The starting design is an antibody Fv modelled against photosystem II extrinsic protein V from Limnospira maxima, with its VH and VL domains closing around one target loop.

Target sequence: LTEELRTFPINAQGDTAVLSLKEIKKGQQVFNAACAQCHALGVTRTNPDVNLSPEALALATPPRDNIAALVDYIKNPTTYDGFVEISELHPSLKSSDIFPKMRNISEDDLYNVAGYILLQPKVRGEQWG

Starting design: VH: QVQLQESGPGLVKPSETLSLTCTVSGFSISNFFLHWVRQAPGKGLEWLGVIESSGNANYNTPFTSRLTISVDTSKNQFSLKLSSVTAADTAVYYCARQSNYNNIHWGQGTLVTVSS VL: EIVLTQSPDFQSVTPKEKVTITCRASQSVYRILHWYQQKPDQSPKLLIKHASTLASGIPSRFSGSGSGTDFTLTINSLEAEDAATYYCQQRFSSPKTFGQGTKLEIK

Co-folded model of the target and the binder:
Amino acid sequence: LTEELRTFPINAQGDTAVLSLKEIKKGQQVFNAACAQCHALGVTRTNPDVNLSPEALALATPPRDNIAALVDYIKNPTTYDGFVEISELHPSLKSSDIFPKMRNISEDDLYNVAGYILLQPKVRGEQWG
Amino acid sequence: QVQLQESGPGLVKPSETLSLTCTVSGFSISNFFLHWVRQAPGKGLEWLGVIESSGNANYNTPFTSRLTISVDTSKNQFSLKLSSVTAADTAVYYCARQSNYNNIHWGQGTLVTVSS
Amino acid sequence: EIVLTQSPDFQSVTPKEKVTITCRASQSVYRILHWYQQKPDQSPKLLIKHASTLASGIPSRFSGSGSGTDFTLTINSLEAEDAATYYCQQRFSSPKTFGQGTKLEIK
């Protein structure tokens, strides 16, 4: 994995960051433990019309195709159109009483898993999402 | 070498619109982000907003009703308009370019005084 | 919005001493924090990007560290030309915010 492949948008305002190989590996571990039951290979098993592809993330409201927006989603999940908070239906930090796999997710874990999600289409192509 | 220069009237009357232009030389403003920041005399730095070359802008919350940032890629310029100014808007106004690798290049700044 | 609090507000220092300035964020900004130097009547100048990476042309006596909420700018052997006001800025999320500034003067 090159530094270029590990470079991701932080926000919609042009800031970028490189995640280390260690951060990517930790992001993978978090994804497999907390996300992959529904999102393996970037799909959404409970709603196949909305997935983790770059196009699907970019068309969300707000767009979720950057690290800050993905971190925010995991803290405050919403419907795809952004109108309705869904923390009772989707794993999040504030619904860890319902979703116990979220109980030990740190700030660094959020950053790392966001990077892992954004990495996958760069290395898997269309096999992701 | 990239240089940014702010220009515009140094004196603006209360309730009028403050209008500034940032001219970029040595680099095209296509495909990067352009910021406005201000500094009231003796005070700290305040981020006003950002625009990308596509025209998509994002503003600091207190300014969303009064601030417009625009870009003219053919002239390699971007601009700021702040409506309904008061004495509290007296500041040095800086434009800044955000480049690849997260570098920030600042203009020289221009003082705008709001006074009757 | 993310509030950045610098410490100290002001410090009078002797040349060649080591100077430490801190910046604390109200929530995690990870490593997405810049440091700027502003001399009187000048525009800000980028010193450090992303907590610890020196900007081009910045002397090696400047260094930065930290991640998450706690950040430090260090000047290792202060020179007279380093008298200035220093600002941290978070760039993780909108709105981008600055610390209130730290003014360094030479004794």
């Amino acid at each position: 994995l090159t530094e270029e492949l590990r470079t991701f948008p932080i926000n919609a305002q042009g800031d970028t960051a490189v995640l280390s190989l260690k951060e990517i590996k930790k992001g993978q571990q978090v994804f497999n433990a907390a996300c992959a039951q529904c999102h393996a290979l970037g799909v959404t098993r409970t709603n196949p019309d909305v997935n983790l592809s770059p196009e699907a993330l970019a068309l969300a409201t707000p767009p979720r195709d950057n690290i800050a927006a993905l971190v925010d989603y995991i803290k405050n999940p919403t419907t795809y159109d952004g109108f309705v908070e869904i923390s009772e239906l989707h794993p999040s930090l504030k619904s860890s009483d319902i979703f116990p796999k979220m109980r030990n997710i740190s700030e660094d874990d959020l950053y790392n898993v966001a990077g892992y999600i954004l990495l996958q289409p760069k290395v898997r192509g269309e096999q992701w999402g | 070498q990239v240089q940014l220069q702010e220009s515009g009237p140094g004196l603006v009357k209360p309730s009028e619109t403050l209008s500034l232009t940032c001219t970029v030389s040595g680099f095209s403003i296509s495909n990067f982000f352009l910021h406005w920041v201000r500094q009231a005399p003796g005070k700290g730095l305040e981020w006003l907003g950002v625009i990308e070359s596509s025209g998509n802008a994002n503003y600091n919350t207190p300014f969303t009703s009064r601030l417009t940032i625009s870009v003219d890629t053919s002239k390699n310029q971007f601009s700021l308009k702040l409506s309904s100014v008061t004495a509290a808007d007296t500041a040095v106004y800086y434009c800044a370019r955000q480049s690849n690798y997260n570098n920030i290049h600042w203009g020289q700044g221009t003082l705008v005084t709001v006074s009757s | 919005e993310i509030v950045l609090t610098q410490s100290p507000d002001f410090q009078s220092v002797t040349p060649k001493e080591k100077v430490t300035i801190t910046c604390r964020a109200s929530q995690s900004v990870y490593r997405i924090l810049h440091w700027y130097q502003q001399k009187p009547d000048q525009s800000p100048k980028l010193l450090i990007k992303h907590a610890s990476t020196l900007a081009s042309g910045i002397p090696s006596r400047f260094s930065g560290s930290g991640s998450g909420t706690d950040f430090t700018l260090t000047i290792n052997s202060l020179e007279a030309e380093d008298a200035a006001t220093y600002y941290c800025q978070q760039r993780f999320s909108s709105p981008k915010t600055f610390g209130q500034g730290t003014k360094l003067e030479i004794k």

Numbering is sequential along each chain rather than following an antibody scheme. All structures and outcomes here are computed predictions, and none has been confirmed by experiment.

The central loop runs from target I10 to D15. VH F33, VH V50, VH N58, VL S94 and VL K96 surround target Q13, while VL R91 and VL K96 form salt bridges with target D15. VH Q98 hydrogen bonds to target G14 and D15, and VH N102 to target T16. To one side, VL I32 and VL F92 cover target I10, VL Y30 lies against target E107 and Y111, and VL R31 pairs with target E23.

The first mutant is VL I32→F, and its predicted binding is far weaker than that of the start. The isoleucine rests against target I10, but with phenylalanine the Fv has no reliably modelled position. The ring may be too bulky for this spot, though there are no dependable new contacts to check.

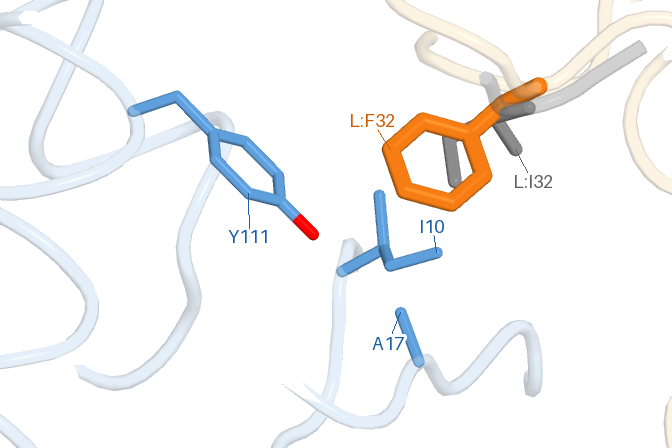
VL I32→F is shown with the old side chain in gray, the new one in orange, and target I10, A17 and Y111 in blue. Dashes in these pictures mark polar contacts in a single prediction; the text goes by what most predictions agree on, which may be fewer bonds.

VH V50→N/VH Q98→S/VL R31→N underperforms the start by a wide margin in silico. Originally the valine touches target Q13, the glutamine bonds to target G14 and D15, and the arginine reaches target E23 and the V18 backbone. No trustworthy complex emerges for the mutant. Shorter side chains and a lost charge are plausible causes, but their effects cannot be separated.

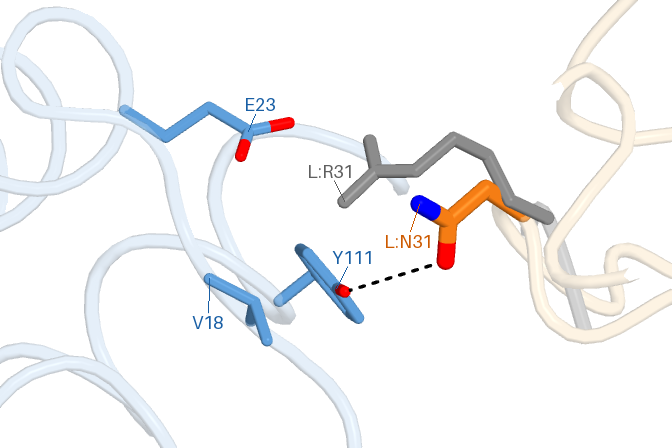
VL R31→N is shown beside target V18, E23 and Y111.

With VL R31→S/VL I32→A/VL K96→R, predicted affinity is much lower. The substitutions remove the charge facing target E23, trim the side chain covering target I10, and reshape the cation that serves target Q13 and D15. The resulting placement is too uncertain to show which matters most.

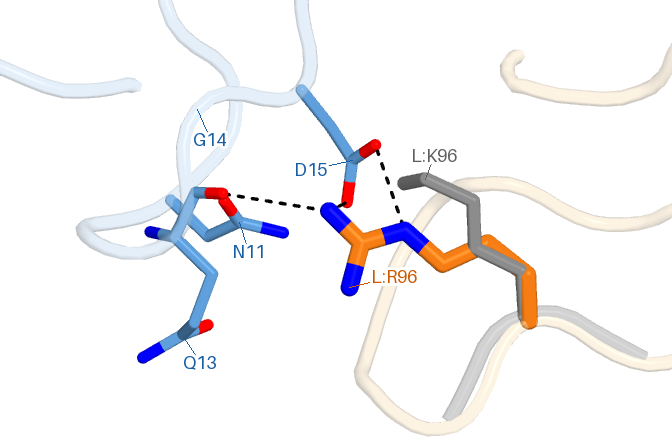
VL K96→R appears with target N11, Q13, G14 and D15, with the old binder overlaid on the new pose.

VH F33→Y outperforms the start in silico and becomes the best design so far. Both rings lie against target Q13 and G14, so the contacts do not explain the gain. A hydroxyl may suit this polar stretch of loop, although no new hydrogen bond appears.

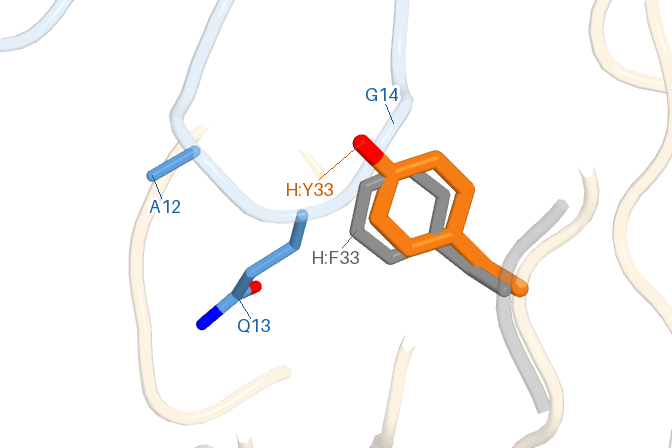
VH F33→Y is shown next to target A12, Q13 and G14.

On that background, VH Q98→N/VL K96→R gives weaker predicted binding. The shorter asparagine still bonds to target D15 but trades target G14 for the Q13 backbone. The arginine retains the salt bridge to target D15 and lets go of Q13. VH V50, VH N58 and VL S94 also lose their contacts with target Q13, while VH W47 gains one. These conservative substitutions seem, between them, to disturb the fit around that glutamine.

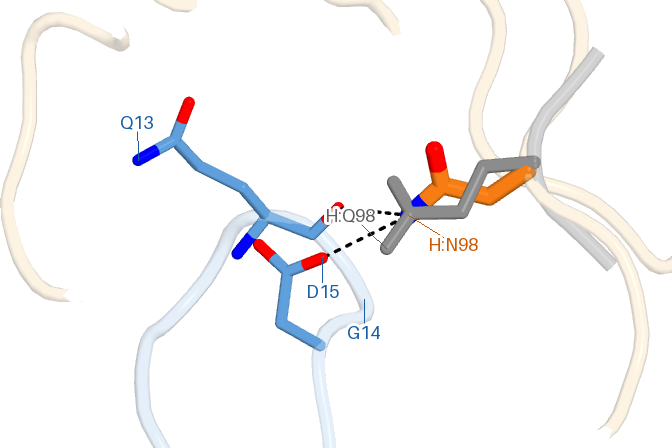
VH Q98→N is drawn with target Q13, G14 and D15.

Predicted affinity falls sharply for VL S28→R/VL R91→Y. The new VL R28 forms salt bridges with target E107 and D108. VL Y91 keeps the backbone hydrogen bond to target N11 and still touches D15, but cannot pair with its charge, and VH Q98 loses target G14. This suggests that ion pairs at the rim do not replace one at the centre, although neither substitution is tested alone.

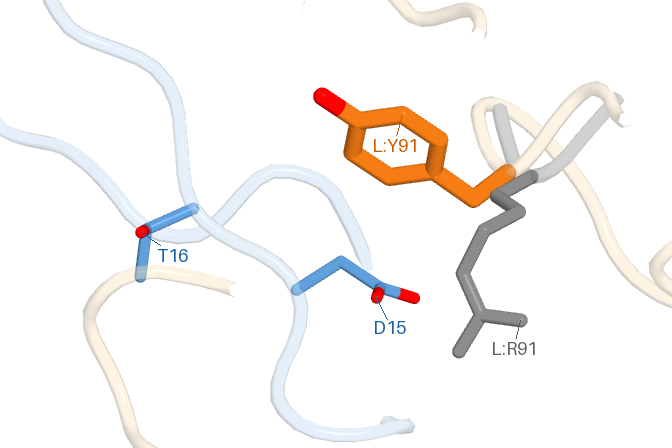
VL R91→Y is shown near target D15 and T16.

VL Y30→R makes predicted binding far weaker. The tyrosine hydrogen bonds to target E107 and lies against both E107 and Y111, whereas the arginine mutant cannot be placed with confidence. A positive charge looks attractive beside a glutamate, but the shape and packing of the ring probably count for more here.

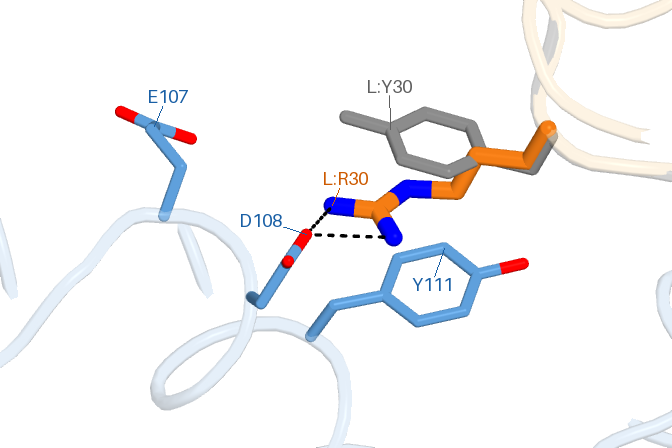
VL Y30→R appears with target E107, D108 and Y111, with the old binder superimposed on the new pose.

Its neighbour, VL R31→S, greatly underperforms the best design so far in silico. Arginine spans the gap to target E23 and the V18 backbone, while serine only grazes target Y111. VH Y101 picks up contacts with target T7 and T16, but others around target Q13 and G14 disappear. The single substitution points to a need for length, positive charge or both at VL 31.

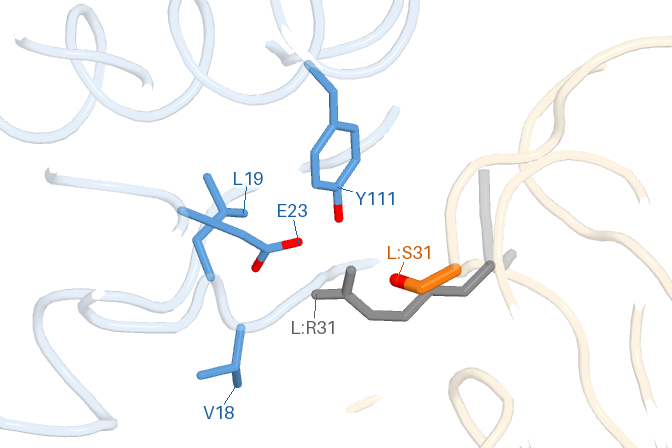
VL R31→S is shown among target V18, L19, E23 and Y111.

For VH N102→Q/VL R91→F/VL K96→R, predicted affinity is far lower. The asparagine bonds to the backbone of target T16, and both original VL residues pair with target D15. The mutant has no dependable binding geometry. Removing the charge at VL 91 is again a suspect, but the accompanying substitutions prevent a firm assignment.

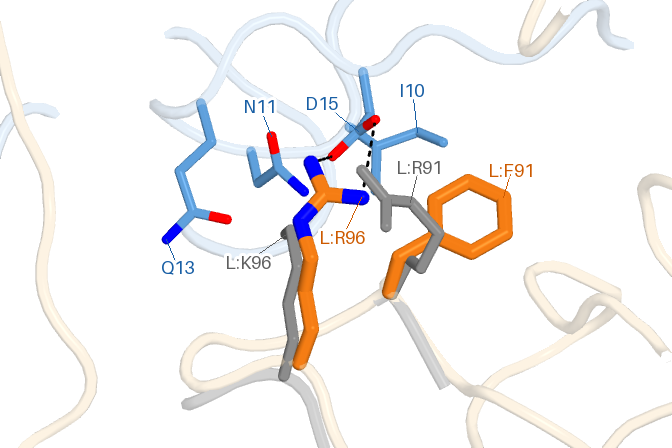
VL R91→F/VL K96→R is drawn with target I10, N11, Q13 and D15.

VH N100→Y/VH N102→Q/VL R31→K yields slightly stronger predicted binding, and all three are carried forward. VH N100 has no steady contact, whereas the tyrosine lies against target T7 and T16 and bonds to T16 through its own backbone. The longer VH Q102 reaches the backbone of target G14, rests against D15 and T16, and bonds to T16. VL K31 preserves the salt bridge to target E23 but drops the bond to V18. Some VL packing against target D15, E107 and Y111 is also lost, which may offset part of the benefit of broader VH contact.

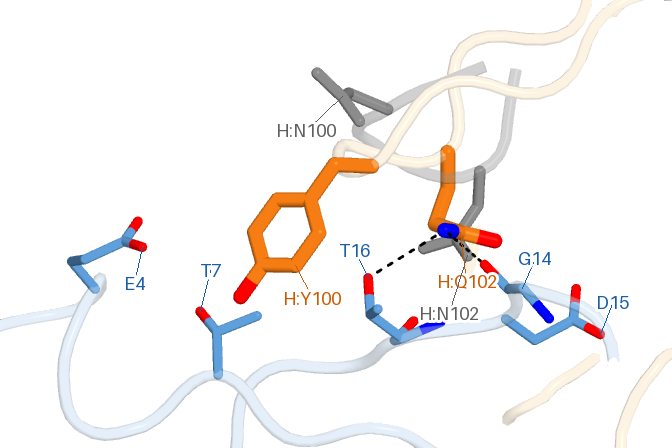
VH N100→Y/VH N102→Q is shown with target E4, T7, G14, D15 and T16.

Against this new best design so far, VH E52→F/VH Q102→M/VL F92→Y underperforms heavily in silico. Neither residue at VH 52 holds a steady contact, and VL Y92 reproduces the phenylalanine's contacts with target I10, N11 and A68. The clearest difference is at VH 102, where methionine lacks the amide that bonds to target G14 and T16 and merely brushes D15. That loss is a likely contributor, alongside missing hydrogen bonds from VH Q98 to target D15 and from VL K96 to target Q13.

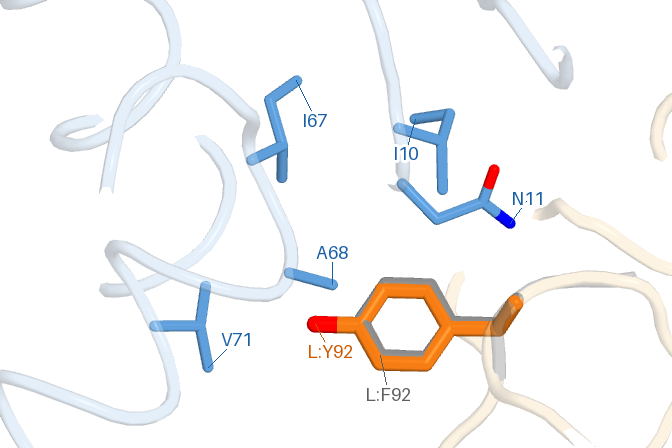
VL F92→Y is shown beside target I10, N11, I67, A68 and V71.

Predicted binding is much weaker with VH N58→L/VL H50→L/VL K96→Y. Beforehand, VH N58 touches target Q13, VL H50 meets target A17 and the T16 backbone, and VL K96 engages target Q13 and D15. Afterwards the model settles on no convincing arrangement. More hydrophobic, uncharged side chains are probably a poor collective match for this polar surface.

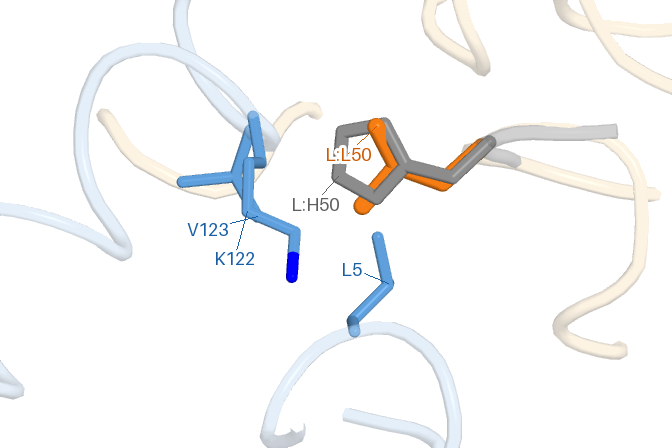
VL H50→L appears with target L5, K122 and V123, with the old binder overlaid on the new pose.

VH Y33→S leaves predicted affinity about unchanged, and the tyrosine stays. Serine gives up ring packing against target Q13 and G14 but bonds to the Q13 backbone, while VH E52 now contacts both of those target residues. These replacements appear to compensate, so an aromatic ring is not essential at VH 33 in this background.

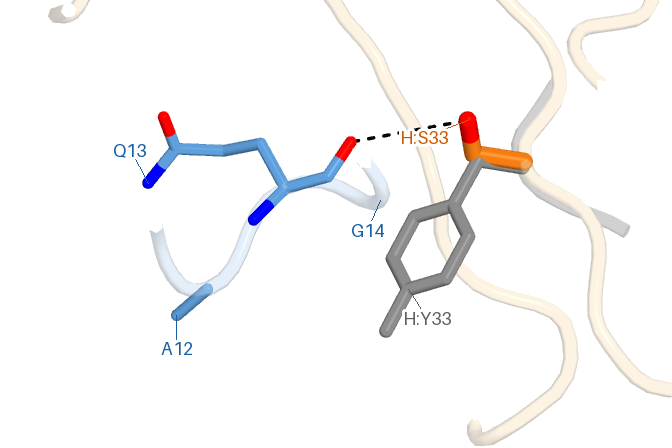
VH Y33→S is drawn next to target A12, Q13 and G14.

The mutant VH Q98→N/VH Q102→N/VL K31→S has far lower predicted affinity. VH N98 still bonds to target D15, and VH N102 bonds to target T16 but no longer reaches G14. VL S31 loses the salt bridge to target E23, and VH Y100 loses its packing against target T7 and T16. The result agrees with the earlier serine at VL 31, though the shortened amides may add to the cost.

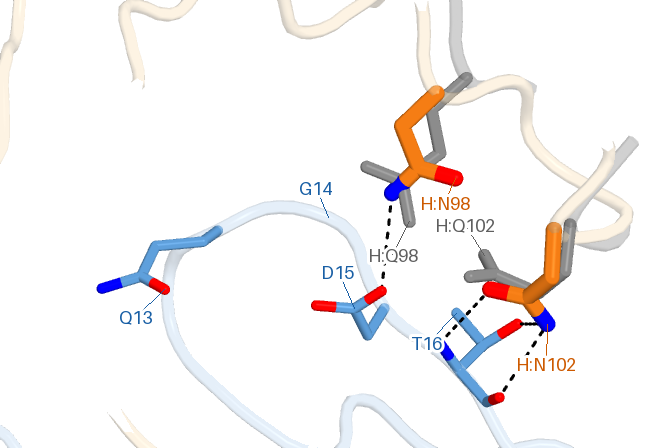
VH Q98→N/VH Q102→N is shown with target Q13, G14, D15 and T16.

VH E52→S/VH N58→Y slightly outperforms the best design so far in silico, and both substitutions are kept. VH 52 has no steady target contact before or after. VH Y58 touches target Q13 as the asparagine does, and VL S94 regains its hydrogen bond to that residue. The larger ring may enclose the glutamine better, but removing a negative charge near an acidic target could also help.

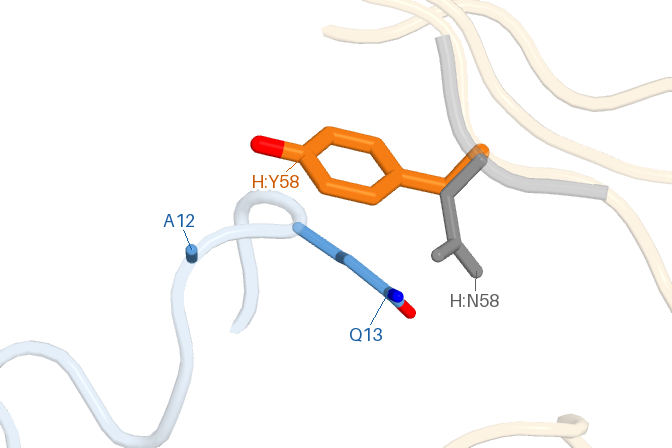
VH N58→Y is shown beside target A12 and Q13.

From there, VL F92→M/VL K96→Y weakens predicted binding. Methionine still covers target I10 and A68, but the backbone bond to target N11 goes. VL Y96 hydrogen bonds to target N11, Q13 and D15, yet cannot supply lysine's salt bridge. VH Q98 also loses target G14, and VL S94 loses target Q13. Neutral hydrogen bonds may be an inadequate exchange for the charge, though the methionine could share the blame.

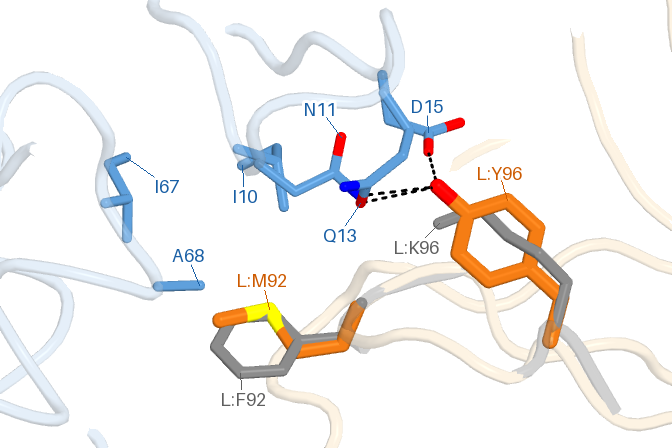
VL F92→M/VL K96→Y is drawn with target I10, N11, Q13, D15, I67 and A68.

Predicted affinity is lower for VL S28→Y/VL F92→K. The tyrosine maintains contact with target E107 and adds a hydrogen bond to D108. The lysine keeps the backbone bond to target N11 but gives up the packing against target I10 and A68. Uncovering that hydrophobic patch plausibly costs more than the added bond at the rim returns.

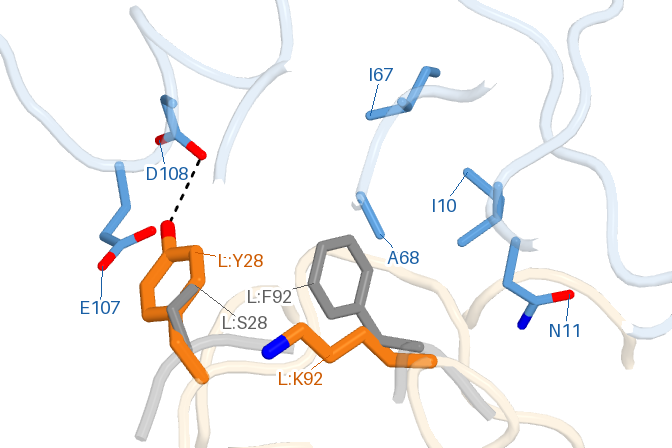
VL S28→Y/VL F92→K is shown with target I10, N11, I67, A68, E107 and D108.

VH Y58→H/VH Q98→S underperforms slightly in silico. Histidine still lies against target Q13, although the bond from VL S94 to that residue disappears. Serine at VH 98 makes none of the glutamine's contacts with target G14 and D15, presumably because it is too short. The small penalty suggests that those contacts play a supporting role in this background.

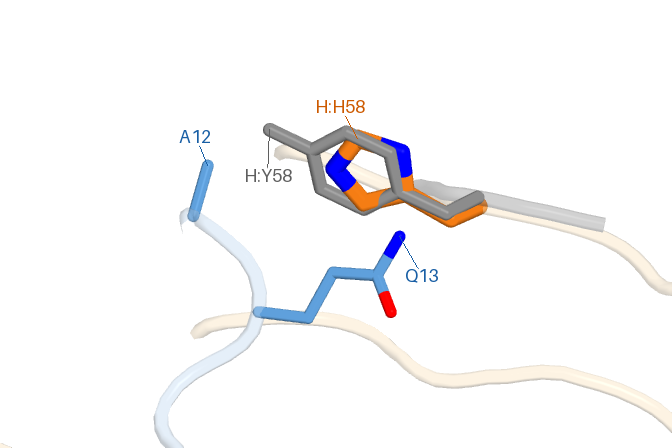
VH Y58→H is shown next to target A12 and Q13.

The best design overall carries VH F33→Y/VH E52→S/VH N58→Y/VH N100→Y/VH N102→Q/VL R31→K. Its predicted binding is far stronger than that of the start, and its interface is modelled with confidence.

Final design: VH: QVQLQESGPGLVKPSETLSLTCTVSGFSISNFYLHWVRQAPGKGLEWLGVISSSGNAYYNTPFTSRLTISVDTSKNQFSLKLSSVTAADTAVYYCARQSYYQNIHWGQGTLVTVSS VL: EIVLTQSPDFQSVTPKEKVTITCRASQSVYKILHWYQQKPDQSPKLLIKHASTLASGIPSRFSGSGSGTDFTLTINSLEAEDAATYYCQQRFSSPKTFGQGTKLEIK

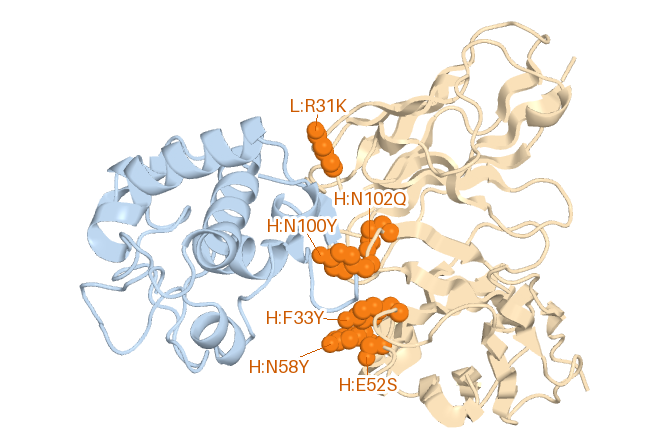
The whole final complex is shown with the target in pale blue, the binder in pale orange, and side chains that differ from the start as orange spheres.

The predictions favor a binder that encloses target Q13 and meets target D15 with positive charge. Arginine at VL 91 and lysine at VL 96 supply that charge, and every mutant replacing either fares worse, though always alongside other substitutions. Around target Q13, the favored arrangement combines packing from VH Y33, V50 and Y58 with hydrogen bonds from VL S94 and K96, and serine is tolerated at VH 33. Along target G14 to T16, it uses the long amides of glutamine at VH 98 and 102, with a tyrosine at VH 100 extending to target T7.

On the flank, the predictions favor hydrophobic cover for target I10 and A68 from VL I32 and F92, and tyrosine at VL 30 against target E107 and Y111. They also prefer arginine or lysine at VL 31, although its salt bridge to target E23 is not among the final model's steady contacts. They argue against a bulky ring at VL 32, arginine at VL 30, serine at VL 31, and giving up central charges or hydrophobic packing in exchange for extra polar contacts at the rim.